Interviewer: What is the target, and where does the binder sit?

Designer: It is an ArsR-family transcriptional regulator from Anoxynatronum. The site is a largely helical, hydrophobic surface, which an 86-residue minibinder covers with two helices. All structures here are predicted, and every binding outcome is computed from them rather than measured.

Interviewer: The target sequence is: MPHNSDNTTMIQLQQAADLLKAMGHPVRLCILKRLTDRGVTNVQQLQHCLSVPQSTVSQHLAVLRNAGIIQGQRQGLEIHYQIIHPQVPALIHQLQLSMNDDSSP

The starting binder is: MSKKITKREFRKFLRKQAKDFAKNMKENAKELEKAEDDSDGEDFDYTRKWLEELLKKFPKVFRKFLRNNAKNLELADDDDDDDEED

In silico complex, binder last:
Amino acid sequence: MPHNSDNTTMIQLQQAADLLKAMGHPVRLCILKRLTDRGVTNVQQLQHCLSVPQSTVSQHLAVLRNAGIIQGQRQGLEIHYQIIHPQVPALIHQLQLSMNDDSSP
Amino acid sequence: MSKKITKREFRKFLRKQAKDFAKNMKENAKELEKAEDDSDGEDFDYTRKWLEELLKKFPKVFRKFLRNNAKNLELADDDDDDDEED
Repeated sequence: MPHNSDNTTMIQLQQAADLLKAMGHPVRLCILKRLTDRGVTNVQQLQHCLSVPQSTVSQHLAVLRNAGIIQGQRQGLEIHYQIIHPQVPALIHQLQLSMNDDSSP
Repeated sequence: MSKKITKREFRKFLRKQAKDFAKNMKENAKELEKAEDDSDGEDFDYTRKWLEELLKKFPKVFRKFLRNNAKNLELADDDDDDDEED
């Protein structure tokens, strides 16, 4: 398999760019911030926190799931989501650093 | 054995991705502006203010993230190749 290295390099760069594109929506960034802060959440908690329609939250969760950023697991009647991509919490943290929330409880 | 991406090829890739990303973020921000504000305003205004700062800073974070991923891929130096004289 002598040609896999060239494909691997471009695939890895494209995957990194695709990750940022999947994160690049106001609702999706808010979802990821909530998950980074809380670890695990469900659709009801996201709706309450974000003040957007459930269909909007569900649509953006699907985008994040399809991009490999989050995983949902069914627990009873609810689906609980968590971040599974190892680089995403650090990216969210970098985005938050300049916003400084000194008023954190 | 494997053909590595040169630094020039990476810069071209990065410019294309940054341009596509900026276009996507602008379209996504317009989608948010069209949404009717049914909340009390303070919660959504707080989120909107946070998002406005992210839109300002995301291109810098975007470039830094891609450069860090490129370091792991060991980009080829194109400086030596660019000095070829015809």

Each step mutates the template, meaning the best design so far. What does histidine in place of Lys3 do?

Designer: Binder Lys3, in a loop, makes a backbone hydrogen bond to target Asp6. Computed binding holds level, so the template stays. Histidine only grazes target Asn7, Thr9 and Met10, suggesting that the lost bond matters little.

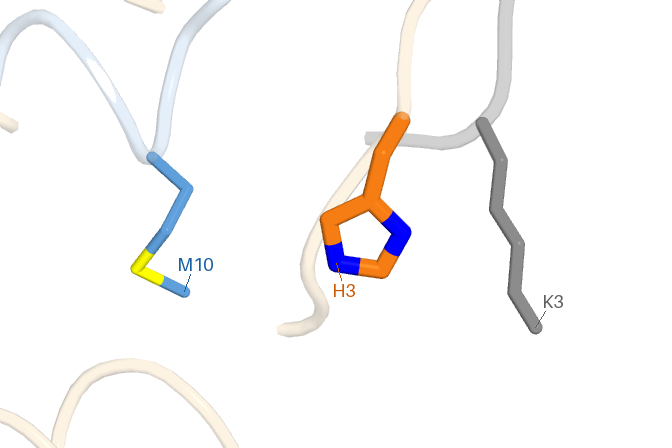
Histidine (orange) in place of Lys3 (gray) near target Met10 (blue), with the old binder laid onto the new pose. Only one of the repeated predictions is pictured each time, with dashes for its possible hydrogen bonds; the description keeps to bonds found in a majority of the models.

Interviewer: And isoleucine in place of Leu32?

Designer: Leu32, in the binder's first helix, rests against target Pro26. Computed binding is essentially unchanged, and leucine stays. Isoleucine keeps the proline contact, so either hydrophobic shape seems to serve.

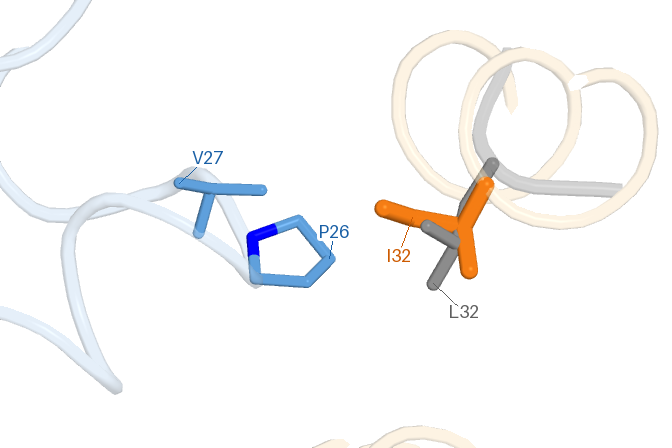
Isoleucine in place of Leu32, with target Pro26 and Val27.

Interviewer: What about threonine in place of Lys57?

Designer: Lys57, in the binder's second helix, lies against target Ser98. The mutation is computed to be neutral and is not kept. Threonine reaches the same serine, so the contact apparently needs neither lysine's length nor its charge.

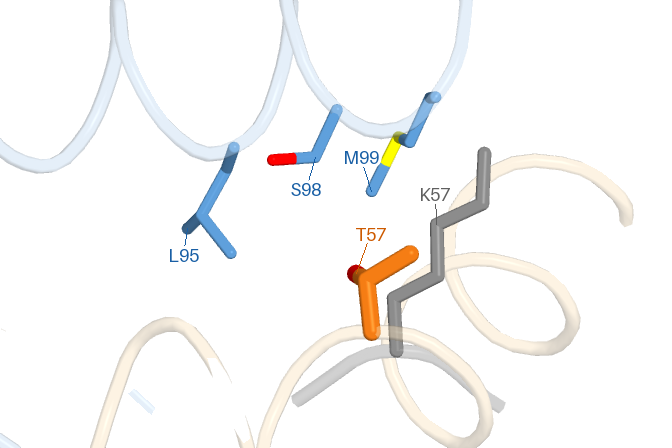
Threonine in place of Lys57, with target Leu95, Ser98 and Met99.

Interviewer: What happens with glutamine in place of Leu54 and methionine in place of Phe65?

Designer: Both are in the second helix. Leu54 touches target Leu29 and Leu95, while Phe65 spans target Ala16, Leu19, Leu20, Gln87 and Leu91. Computed binding goes down, and the pair is dropped. No reliable pose emerges, so the new contacts are unknown. Placing a polar amide among leucines could be costly, as could losing the broad ring, but this step cannot separate the two.

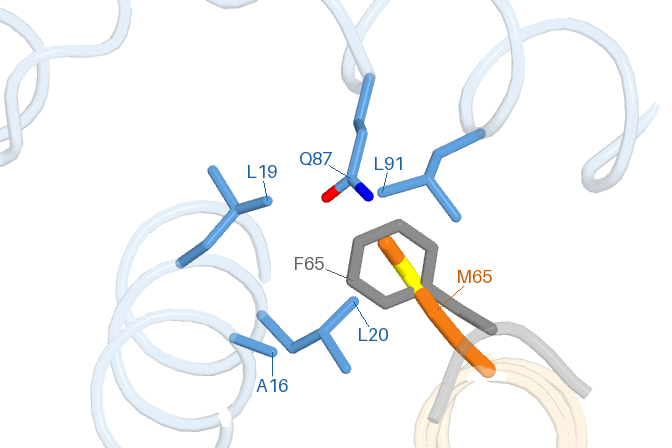
Methionine in place of Phe65, with target Ala16, Leu19, Leu20, Gln87 and Leu91.

Interviewer: How does glutamate in place of Lys3 fare?

Designer: The template's lysine still has its backbone bond to target Asp6. Computed binding stays about the same, and lysine remains. Glutamate merely brushes target Asn7. With even a charge reversal tolerated, this side chain probably contributes little.

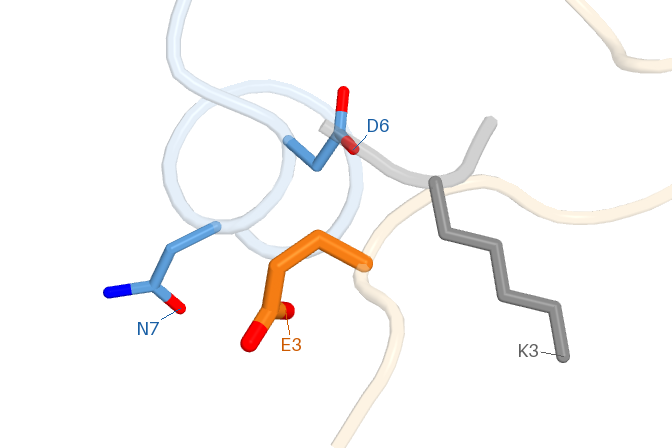
Glutamate in place of Lys3 near target Asp6 and Asn7, with the old binder laid onto the new pose.

Interviewer: And methionine in place of Leu66?

Designer: Leu66, in the second helix, sits against target Ala16, Ala17 and Leu20. Computed binding goes up, and this becomes the template. Methionine keeps those partners and adds target Leu13. Its longer, flexible chain likely follows this hydrophobic face better than branched leucine does.

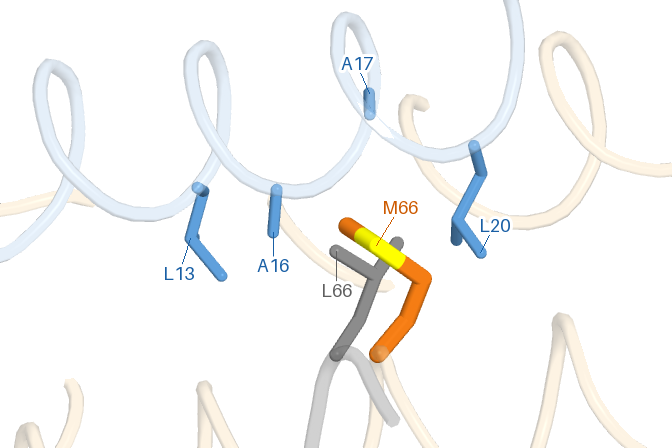
Methionine in place of Leu66, with target Leu13, Ala16, Ala17 and Leu20.

Interviewer: What about leucine in place of Phe58?

Designer: Phe58 reaches from the second helix to target Leu20, Met23, Leu29 and Leu95. The mutation is computed to be strongly unfavorable, so phenylalanine stays. The variant cannot be placed on the target with confidence. Presumably leucine, though hydrophobic, cannot fill the space that the flat ring occupies.

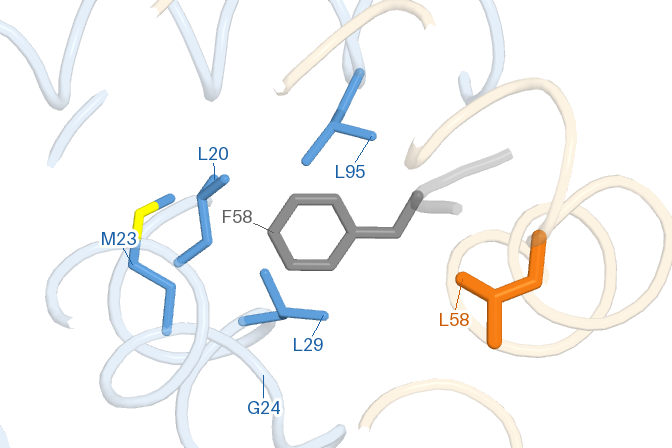
Leucine in place of Phe58, laid onto the earlier design's pose, with target Leu20, Met23, Gly24, Leu29 and Leu95.

Interviewer: What does tryptophan in place of Phe44 do?

Designer: Phe44, in the second helix, only skims target Leu50. There is no real shift in computed binding, and the template stands. Tryptophan leans more fully on that leucine, but extra contact at what seems to be the rim brings no evident benefit.

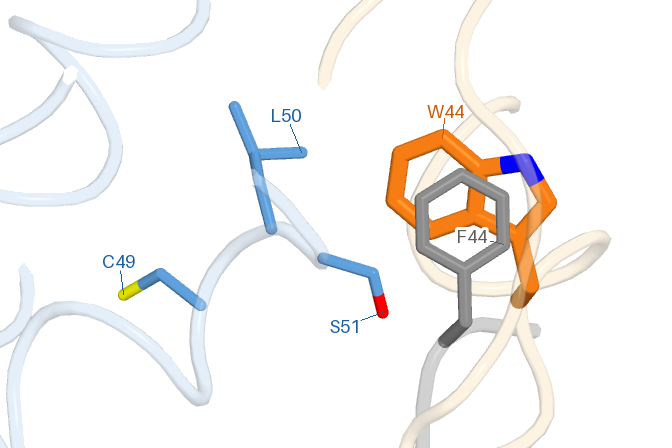
Tryptophan in place of Phe44, with target Cys49, Leu50 and Ser51.

Interviewer: And alanine in place of Leu54?

Designer: In this template, binder Leu54 touches target Leu29, Leu95 and Met99. The mutation is computed to be favorable and is carried forward with Met66. Alanine retains only target Leu95, but binder Leu51 gains target Leu29 and Leu50, and binder Trp50 trades target Cys30 for Gln96. A few contacts lapse, including binder Met66 with target Leu20. The smaller side chain may let the helix settle so that its neighbors do more of the packing.

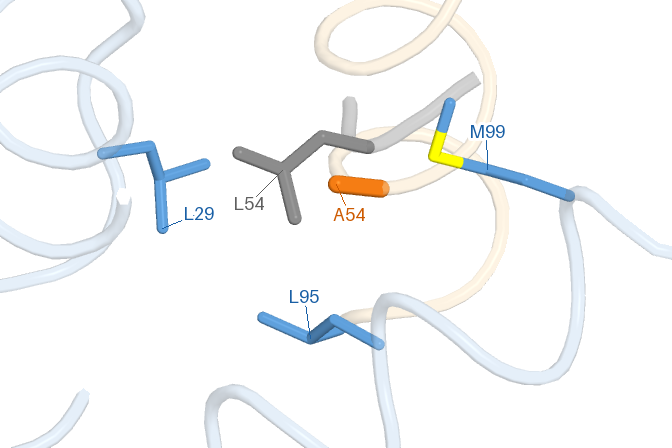
Alanine in place of Leu54, with target Leu29, Leu95 and Met99.

Interviewer: How about valine in place of Phe44?

Designer: Binder Phe44 now rests on target Leu50. Computed binding hardly moves, and valine is not adopted. It makes no lasting contact with the target. Since larger and smaller side chains both pass, the position appears to carry little of the interface.

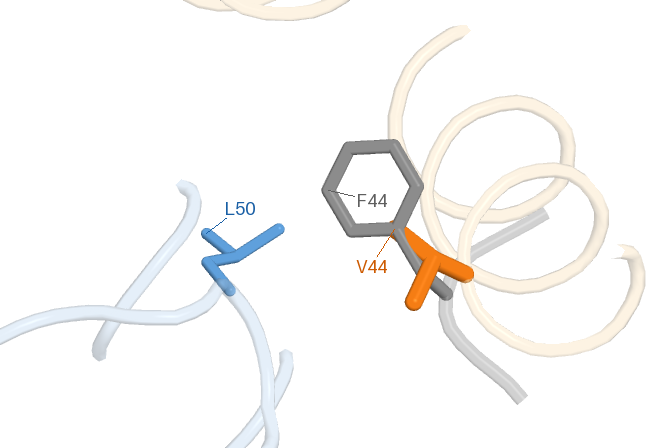
Valine in place of Phe44, with target Leu50.

Interviewer: What comes of tryptophan in place of Val61?

Designer: Val61, in the second helix, meets target Leu95. Computed binding goes down sharply, so valine stays. Tryptophan contacts target Leu20, Leu91 and Gln94 instead, and binder Trp50 loses target Gln96. The bulky ring has more partners, yet it probably disturbs a close fit between the helices.

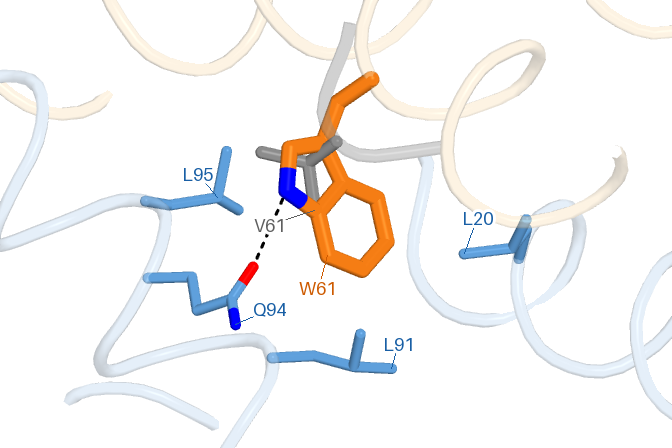
Tryptophan in place of Val61, with target Leu20, Leu91, Gln94 and Leu95.

Interviewer: And valine in place of Ala54, together with methionine in place of Phe62?

Designer: On the second helix, Ala54 touches target Leu95, and Phe62 covers target Ala17 and Leu20. The pair is computed to be highly unfavorable and is discarded. Valine shifts to target Leu29, methionine keeps only target Leu20, and binder Gln17 loses its hydrogen bond to target Lys21. Valine suits a helix less well than alanine, and methionine lacks the ring's broad face, so either could be responsible.

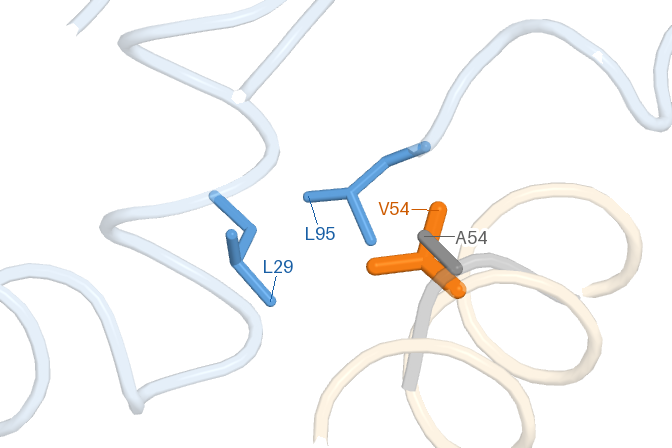
Valine in place of Ala54, with target Leu29 and Leu95.

Interviewer: What about asparagine in place of Lys57?

Designer: Binder Lys57 still lies against target Ser98. This step leaves computed binding about where it is, and the template is unchanged. Like threonine, asparagine keeps the serine contact, which suggests that various polar residues fit here.

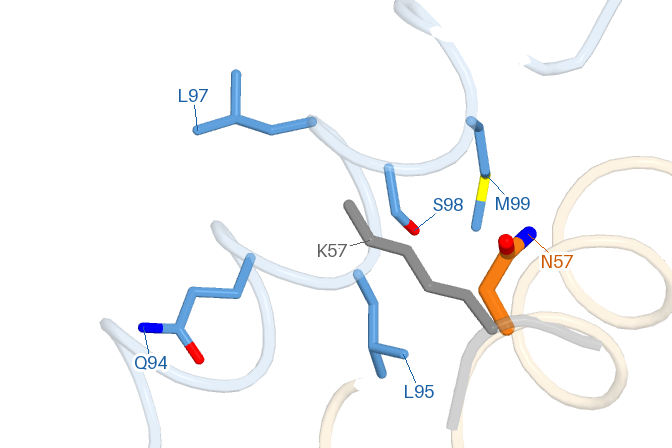
Asparagine in place of Lys57, with target Gln94, Leu95, Leu97, Ser98 and Met99.

Interviewer: What do isoleucine in place of Phe58 and tyrosine in place of Glu74 do?

Designer: Binder Phe58 contacts target Leu20, Met23, Gly24, Leu29 and Leu95, while Glu74, in a binder loop, grazes target Thr9. Computed binding goes down steeply, and neither is kept. Isoleucine holds only target Leu29 and Leu95, and tyrosine finds no stable partner. The missing ring is the likelier cause, given the result with leucine there, though tyrosine's share is not isolated.

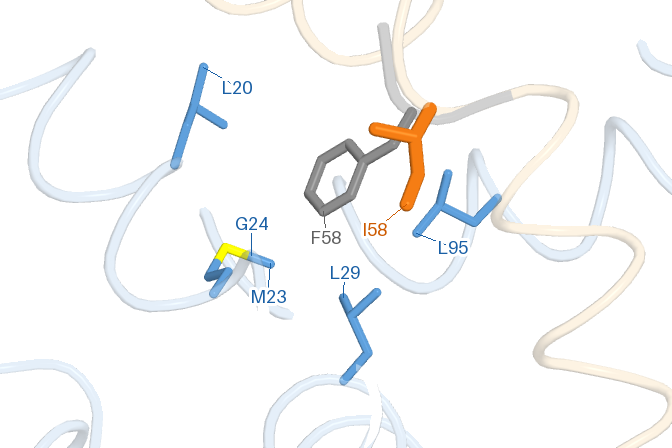
Isoleucine in place of Phe58, with target Leu20, Met23, Gly24, Leu29 and Leu95.

Interviewer: And glutamate in place of Met25?

Designer: Met25, in the first helix, lies over target Gly24. Computed binding goes down by a wide margin, so methionine remains. Glutamate makes no persistent contact, and binder Phe21 loses target Leu20. Glycine leaves room for close packing, and a charge is probably hard to accommodate where water is excluded.

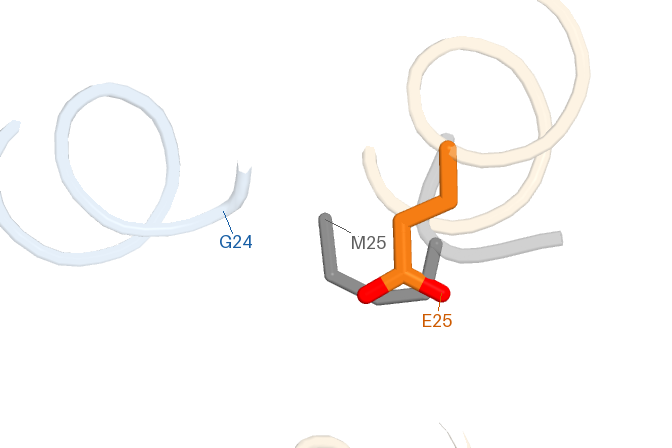
Glutamate in place of Met25, with target Gly24.

Interviewer: How does tryptophan in place of Asn28 fare?

Designer: Asn28, in the first helix, hydrogen-bonds to the backbone of target Gly24 and touches target His25 and Pro26. The swap is computed to be very unfavorable and is set aside. Tryptophan keeps the histidine and proline contacts but loses the bond. A small amide likely supplies a geometry that the large ring cannot.

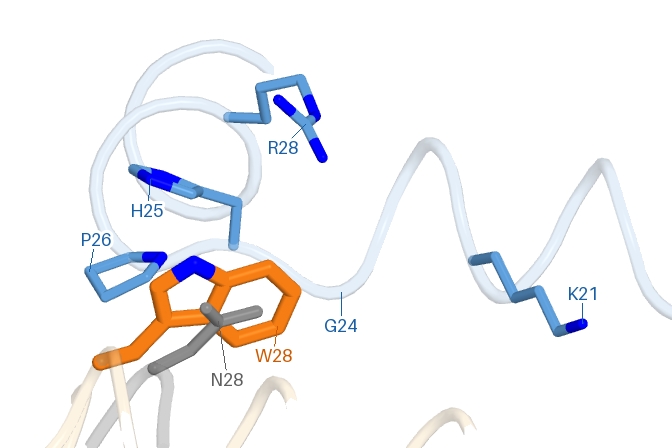
Tryptophan in place of Asn28, with target Lys21, Gly24, His25, Pro26 and Arg28.

Interviewer: What about alanine in place of Phe21?

Designer: Binder Phe21, also in the first helix, presses against target Leu20 and Lys21. With alanine, computed binding goes far down, and the template keeps its ring. Alanine has no steady partner, and binder Asn28 loses its bond to target Gly24. The ring may both cover hydrophobic surface and hold this helix in position.

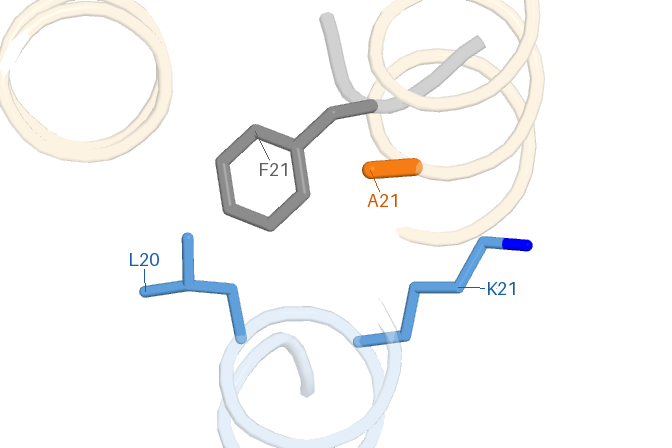
Alanine in place of Phe21, with target Leu20 and Lys21.

Interviewer: And serine in place of Met1, with leucine in place of Asn69?

Designer: Met1, at the binder's tip, has no regular contact, while Asn69, in the second helix, touches target Ala16. Computed binding goes up, and both enter the template. Serine also lacks a partner, but leucine meets target Leu13. Binder Met66 regains target Leu20, and binder Phe65 loses target Leu19. Extended hydrophobic packing by leucine is a plausible reason, although neither mutation appears alone.

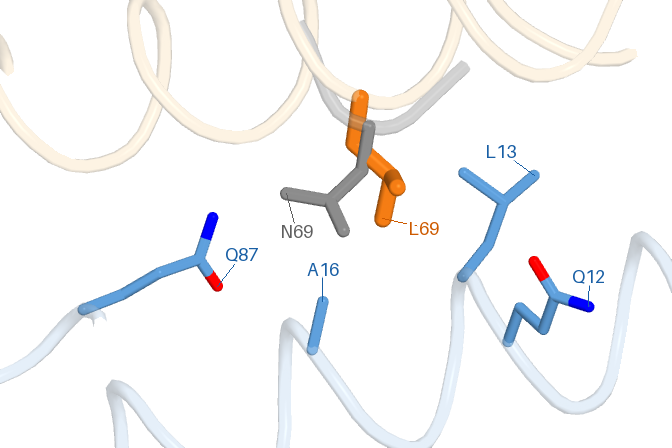
Leucine in place of Asn69, with target Gln12, Leu13, Ala16 and Gln87.

Interviewer: Which design is best overall?

Designer: This latest template, carrying Ser1, Ala54, Met66 and Leu69. Its computed binding is far above the starting design's, and its interface is predicted with confidence.

Its sequence is: SSKKITKREFRKFLRKQAKDFAKNMKENAKELEKAEDDSDGEDFDYTRKWLEEALKKFPKVFRKFMRNLAKNLELADDDDDDDEED

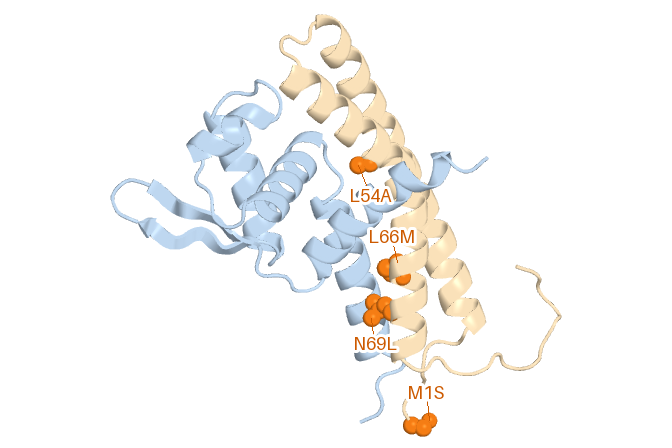
The final complex, with the target pale blue, the binder pale orange and side chains that differ from the start as orange spheres.

Interviewer: So what does this target want from a binder?

Designer: The predictions favor an aromatic core around target Leu20. Binder Phe21 and Phe58 have the clearest support, while Phe62 and Phe65 share that patch but are mutated only in pairs. Beside the core, they favor flexible methionine at binder position 66, probably leucine at 69, and small side chains facing target Leu95: alanine at 54 and valine at 61. At target Gly24, they favor binder Met25 for nonpolar cover and Asn28 for a hydrogen bond to the backbone.

Binder positions 3, 32, 44 and 57 tolerate the substitutions tried. The changes to avoid, by these predictions, are shrinking the core rings, putting a negative charge at 25, and forcing a bulky ring into 28 or 61.